# Fitting a minibinder to molybdopterin-guanine dinucleotide biosynthesis protein B

A site that mixes oily and charged surfaces poses a double problem: a binder has to cover the nonpolar side chains while offering partners to any polar groups that it cuts off from water. The site studied here, on molybdopterin-guanine dinucleotide biosynthesis protein B from Alphaproteobacteria, was of this kind. A helix bearing valine, leucine and isoleucine lay among a glycine-rich loop, a histidine-bearing loop and several positively charged side chains.

Target sequence: MNIIGISGWSGNGKTTLLVRLIPALIARGYRVSTIKHAHHKFDIDTPGKDSFRHREAGAMEVLISSSSRWALMHENRDGPETSLEELIAKMAPVDILLVEGFKSEDFPKIEVWRPESGTEPRVASDSSIIALATPDLSFKAHVPILDLNDENSIAEFIIQYFKLEATVHGTAG

Starting minibinder, 63 residues: NEEGDSPDEKELKAVVREYAAIFAKYSPKIGARLLEAVDNGNPDEIFLTFLIGLQEIPEIIAQ

Co-folded model of the target and the binder:
Amino acid sequence: MNIIGISGWSGNGKTTLLVRLIPALIARGYRVSTIKHAHHKFDIDTPGKDSFRHREAGAMEVLISSSSRWALMHENRDGPETSLEELIAKMAPVDILLVEGFKSEDFPKIEVWRPESGTEPRVASDSSIIALATPDLSFKAHVPILDLNDENSIAEFIIQYFKLEATVHGTAG
Amino acid sequence: NEEGDSPDEKELKAVVREYAAIFAKYSPKIGARLLEAVDNGNPDEIFLTFLIGLQEIPEIIAQ
């Protein structure tokens, strides 16, 4: 399983890139999964549903299953947040695992950066960042600059980085 | 969201709304679910609803 991060400061467009990138990778024949470090409190269940009632009653974990899907909800409660390593270990094998957030973790990352965000890119100080995805294609960095508005070129970069490209696609570069 | 969406939230909503139209060609119900998430959800909820849609209708992606 090839693990790559989508990193960047809030407001730079990480989630929007993921929404565009995931279909681009799947369209190329790769199995893709994601892990997201969410910034907002969220519920996967709906008030009034059985899973919501079990969770509100204090169940540590709730598993719901149907013919089409299943989900496990784990409540950390007063315990520590589940580590990224533990979360990855729960994932079925895929070709590419995209990780949004967990910016301190040691895996290759593409940083998403917009000049107008007012933030400074981390690429100069974080050696885990292997490329910078930005609308400013004239920006100079020690890593490749990727066009943030071209999810297909970003998908091809990832495929080439992990050397997943098939021989039929064997155009150099 | 009482204060309005940030620029990146607006961009996310626009992209997912375009996908909602594509999903609706295969399932009006799933397309409507995506639009509801865009109108009423936070970015994490929007992303999750989008991923569920992809899982349910893989045919929207050319092979």

All structures and changes in binding described here came from computation, not experiment. Each variant was built on the best design so far, called the template, and compared with it.

## Binder helix 3 and its partners

I52E+I61Y probably left the binder holding the target less tightly, according to the prediction. Binder Ile52 had only grazed target Arg69, and Glu52 found no lasting partner despite its complementary charge. Binder Ile61 had rested against target Pro23, Ile26 and Ala27, whereas Tyr61 kept only Ile26. The larger ring may have fitted that patch poorly, but neither mutation was tested alone.

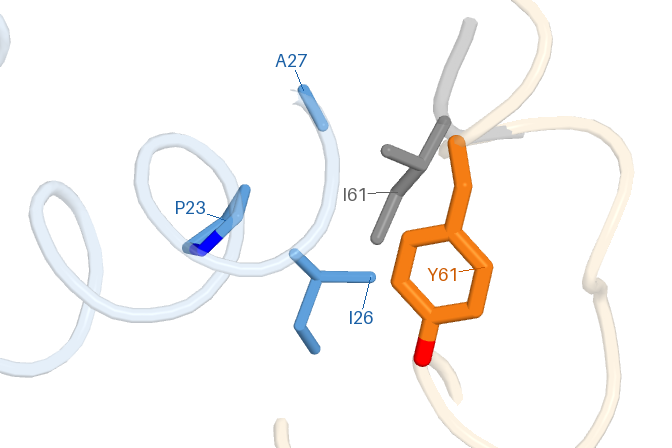
I61Y beside target Pro23, Ile26 and Ala27, with the old side chain gray, the new one orange and target residues blue. Only one of the repeated predictions is pictured each time, with dashes for its possible hydrogen bonds; the discussion ignores those that don't recur across predictions.

Under D44E, predicted binding was worse. Binder Asp44 had lain against target Lys36 and Ala38, formed a salt bridge with that lysine, and hydrogen-bonded to the backbone and side chain of target His40. Glu44 merely leaned on Lys36. The charge was unchanged, so the extra methylene probably carried the carboxylate out of position.

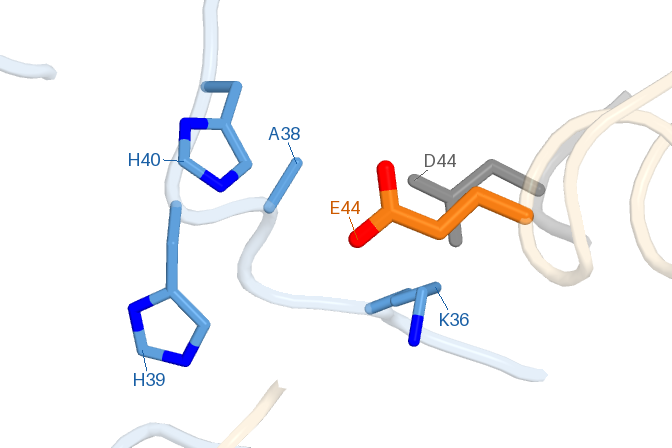
D44E with target Lys36, Ala38, His39 and His40.

Consider F50M, which hurt predicted binding badly. Binder Phe50 had covered target Val19 and Pro23, but with methionine there the binder could not be placed reliably. Methionine is also nonpolar, which suggested that the ring's broad, rigid shape mattered.

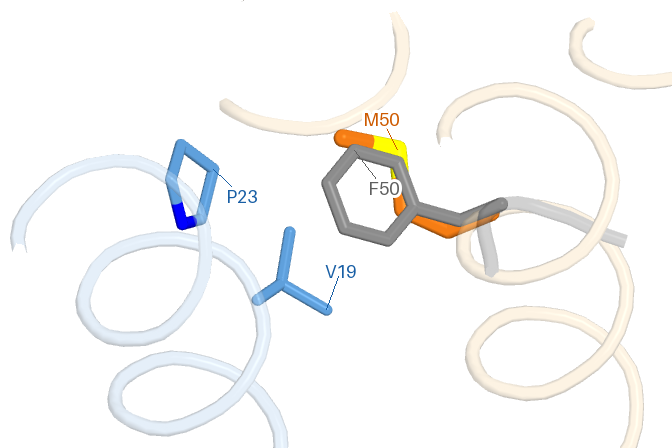
F50M beside target Val19 and Pro23.

With T49S introduced, the binder's predicted affinity rose, and this variant became the template. Neither threonine nor serine at binder position 49 touched the target consistently, so the contacts did not explain why removing a methyl group helped.

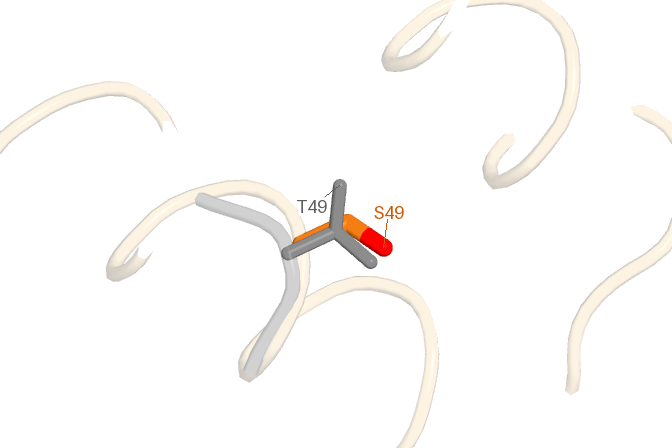
T49S, with no target residue near enough to be drawn.

What E56Y did, basically, was reduce computed binding. Binder Glu56 had formed a salt bridge with target Arg69. Tyr56 still lay against the arginine and hydrogen-bonded to it, but a neutral hydroxyl was probably a poor substitute for a negative charge. Farther away, binder Asn42 and Pro43 lost their packing against target His40, as did binder Asp44 against target Ala38.

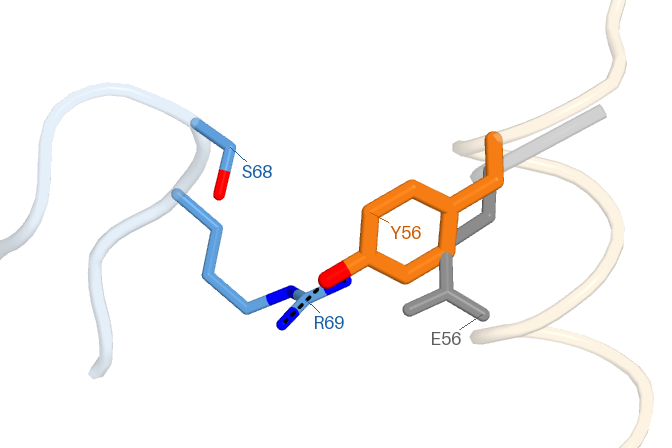
E56Y with target Ser68 and Arg69.

## The flanks of the interface

N42D+L54F, compared with the template, produced much looser predicted binding. Asn42, in the binder loop before helix 3, had touched target His40, while binder Leu54 had brushed target Ile22 and Ile26. No dependable bound arrangement emerged for the variant. The new charge or the bulkier ring could have been responsible, and the pair could not be separated.

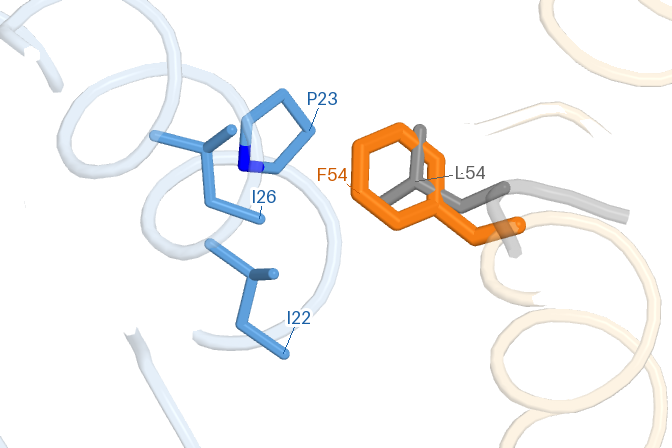
L54F near target Ile22, Pro23 and Ile26.

E11K+E56K was predicted to leave the binder holding on far less tightly. Binder Glu11, in helix 1, had contacted target Thr16 and formed a salt bridge with target Arg114, just as binder Glu56 had with target Arg69. The variant had no reliable placement. Lysines facing both arginines would plausibly turn attraction into repulsion, though the share of each was unknown.

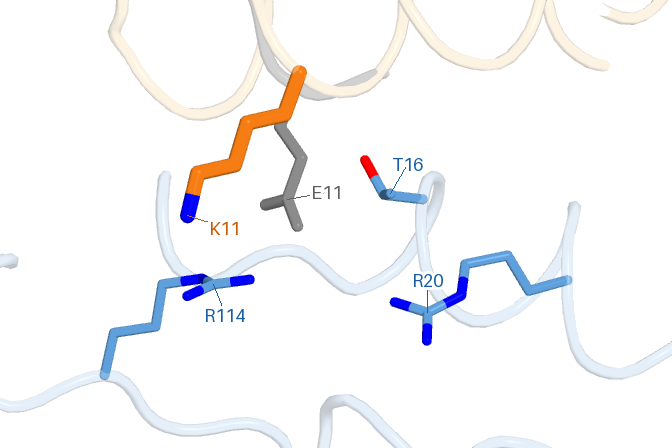
E11K with target Thr16, Arg20 and Arg114.

Under I22R+P58L, modelled binding was better, and both mutations joined T49S in the template. Binder position 22, in helix 1, made no lasting target contact before or after. In helix 3, binder Leu58 reached target Ile26, which Pro58 had not. Binder Val15 also gained contact with target Thr16, while binder Ile61 let go of target Pro23, Ile26 and Ala27.

Leucine offers more nonpolar surface than proline and suits a helix better, so it may have reorganized this end of the binder. The gain nevertheless belonged to the two mutations together.

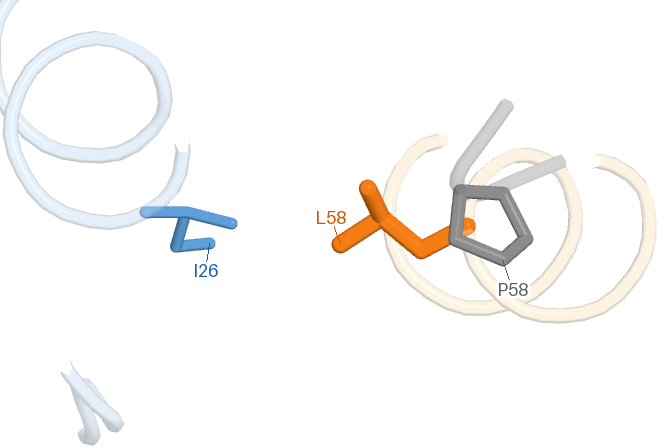
P58L beside target Ile26.

Take E59A, which made little difference to predicted binding and was not kept. Binder Glu59, in helix 3, had only skimmed target Ser68, and alanine made no steady contact. So marginal an interaction apparently cost little to lose.

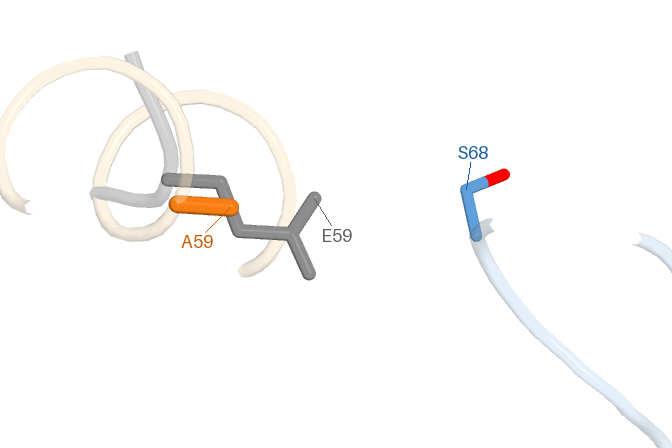
E59A near target Ser68.

## Along the target helix

With Y19I+E45Q introduced, computed affinity fell. In the template, Tyr19 of binder helix 1 had spanned target Val19 and Pro23, whereas the shorter Ile19 scarcely reached the valine. In binder helix 3, Gln45 lost the faint contacts that Glu45 had made with target Lys41 and Phe42. Reduced coverage of the target helix was a plausible cause, although this variant did not isolate it.

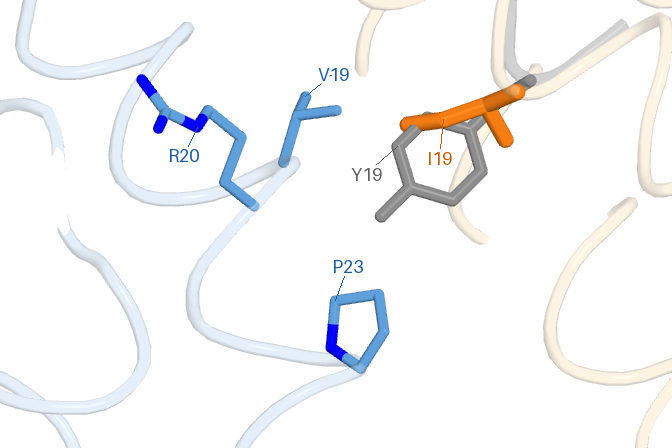
Y19I with target Val19, Arg20 and Pro23.

What L58R did, in essence, was leave predicted binding about where it was, so the template kept leucine. Binder Arg58 lay against target Ile26 as Leu58 had. Arginine's charged tip sits on a hydrocarbon stalk, which may have supplied similar packing while the charge stayed in water.

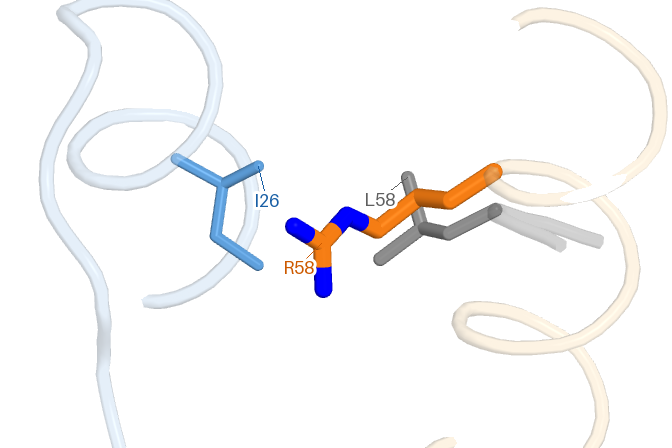
L58R beside target Ile26.

F50Y+L54I, set against the template, gave looser modelled binding. Binder Tyr50 stayed on target Val19 and added a hydrogen bond to its backbone, but lost target Pro23. Binder Ile54 settled against that proline, where Leu54 had lightly touched target Ile22, Pro23 and Ile26. The hydroxyl may have shifted the ring, or the branched isoleucine may have suited the helix less well. In either case, an added hydrogen bond did not guarantee an improvement.

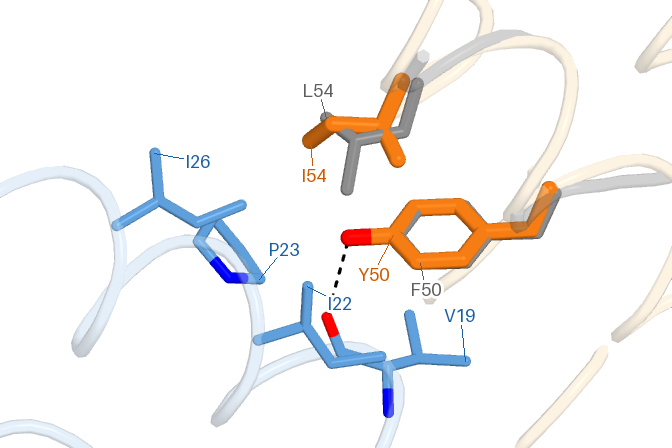
F50Y+L54I with target Val19, Ile22, Pro23 and Ile26.

F50S, by the prediction, left the binder gripping the target far more weakly. No trustworthy complex was obtained once binder Phe50 gave way to serine, which is too small and polar to be expected to cover target Val19 and Pro23. Together with F50M, this pointed to a need for both nonpolar bulk and a suitable shape.

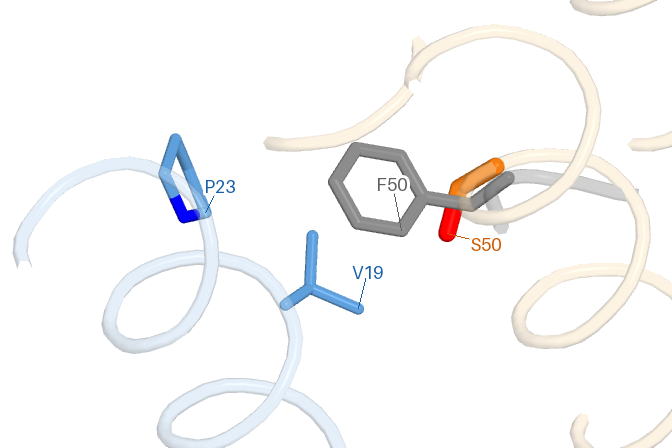
F50S beside target Val19 and Pro23.

Under N42D+F47N, predicted binding was far worse, and the binder's position became uncertain. Phe47 of binder helix 3 had nestled among target Thr15, Leu18, Val19, Ile22 and Lys36, a largely nonpolar hollow that a small amide would probably fill poorly. Binder Asn42 had touched target His40 and, in this template, hydrogen-bonded to the backbone of target Lys41. Because N42D had appeared in another large loss, F47N could not take all the blame.

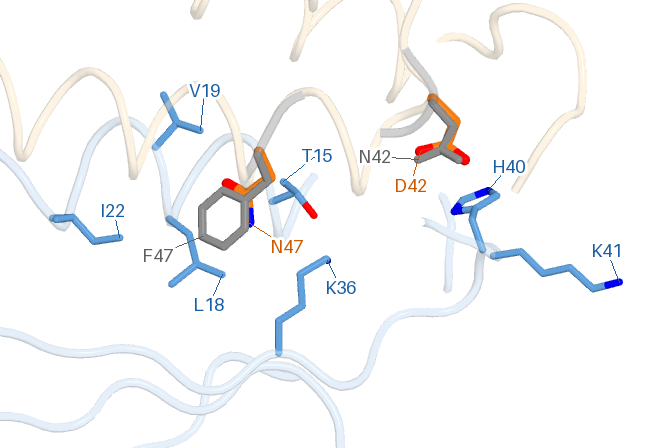
N42D+F47N laid onto the earlier design's pose, with target Thr15, Leu18, Val19, Ile22, Lys36, His40 and Lys41.

Now consider L12Q, which severely hurt computed binding. Leu12 of binder helix 1 had sat against target Thr15 and made a backbone hydrogen bond to target Thr16. The variant yielded no convincing bound structure. Glutamine offers the same backbone groups, so the likelier trouble was a polar side chain where leucine had been packed.

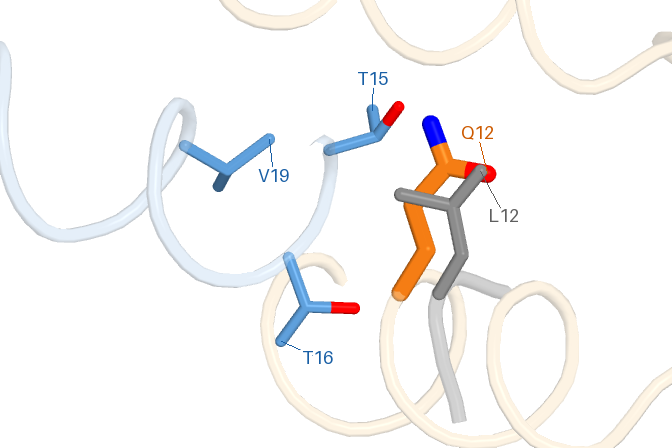
L12Q with target Thr15, Thr16 and Val19.

With S49T+L58P introduced, predicted affinity fell. These mutations restored two starting residues while leaving binder Arg22 in place. Binder position 49 still had no steady target partner, and Pro58 gave up the contact with target Ile26.

Elsewhere, binder Asp8 traded its hydrogen bond to the backbone of target Gly13 for one from its own backbone to target Thr16, and binder Val15 lost touch with that threonine. Binder Glu11 gained a salt bridge with target Arg20, and binder Leu48 met target Phe42, but these additions evidently did not compensate. The result supported keeping Ser49 and Leu58 without showing which mattered more.

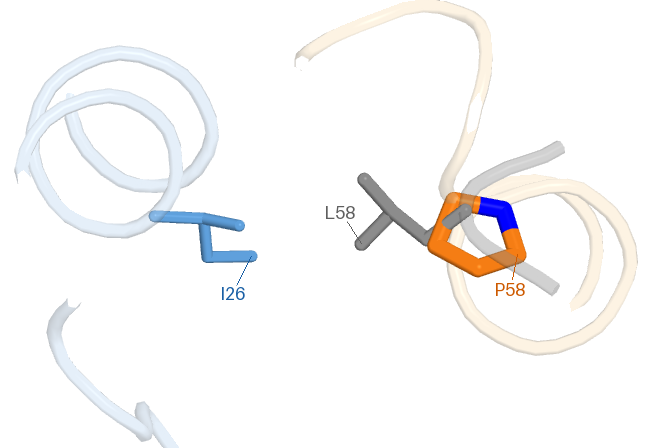
L58P beside target Ile26.

## Around the target's glycine-rich loop

What E11R+F50L did, basically, was cut predicted binding sharply, leaving no reliable model of the complex. Arginine at binder position 11 replaced the glutamate that had touched target Thr16 and paired with target Arg114. Leucine at binder position 50 replaced the ring over target Val19 and Pro23. Charge repulsion and poorer packing were both consistent with earlier variants, and either could have dominated.

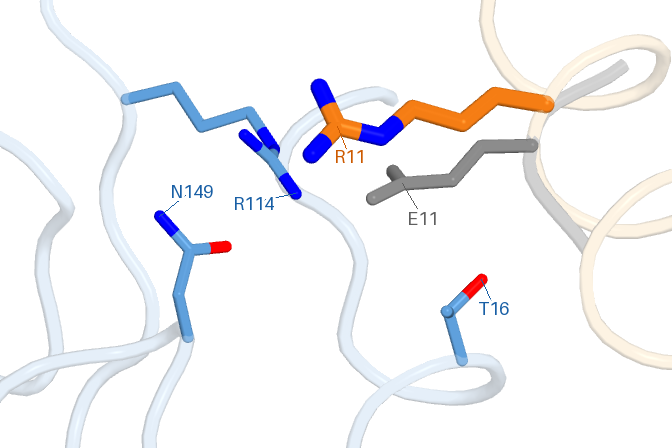
E11R laid onto the earlier design's pose, with target Thr16, Arg114 and Asn149.

D8E+N42L, compared with the template, produced far looser computed binding. Asp8 of binder helix 1 had lain against target Gly11 and hydrogen-bonded to the backbone of target Gly13. Binder Asn42 had similarly engaged target His40 and the backbone of target Lys41. The variant could not be positioned with confidence. Glutamate may have been too long for the glycine-rich loop, and leucine's side chain cannot hydrogen-bond, but their separate effects were unknown.

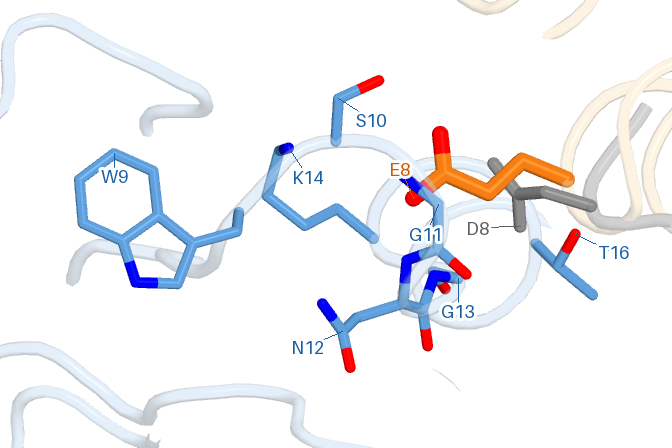
D8E beside the target stretch from Trp9 to Lys14, together with target Thr16.

## The interface as a whole

The best design carried I22R+T49S+P58L. It was predicted to bind far better than the starting minibinder, and its interface was modelled with confidence.

Final sequence: NEEGDSPDEKELKAVVREYAARFAKYSPKIGARLLEAVDNGNPDEIFLSFLIGLQEILEIIAQ

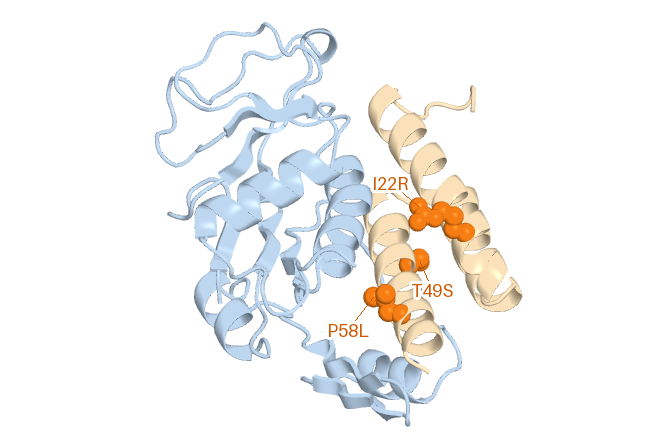
The whole final complex, with the target pale blue, the binder pale orange and the side chains changed by I22R+T49S+P58L as orange spheres.

The predictions favored well-shaped nonpolar cover for the target helix, supplied by binder Leu12, Val15, Val16, Tyr19, Phe47 and Phe50. Single mutations gave the clearest support to leucine at 12 and phenylalanine at 50, while the case for rings at 19 and 47 rested on contacts and paired mutations. At binder position 58, leucine and arginine both reached target Ile26 and served about equally. Serine was preferred to threonine at binder position 49 for no visible reason, and the contribution of binder Arg22 remained unresolved.

Around that core, the predictions favored accurately placed polar groups: the short carboxylate of binder Asp44 at target Lys36 and His40, and binder Glu56 opposite target Arg69. Paired mutations also argued for keeping binder Glu11 opposite target Arg114, and binder Asp8 and Asn42 against the backbones of the target's loops. The changes to avoid were putting positive charges opposite those two arginines, lengthening Asp44, placing polar side chains in the nonpolar core, and giving up the ring of Phe50.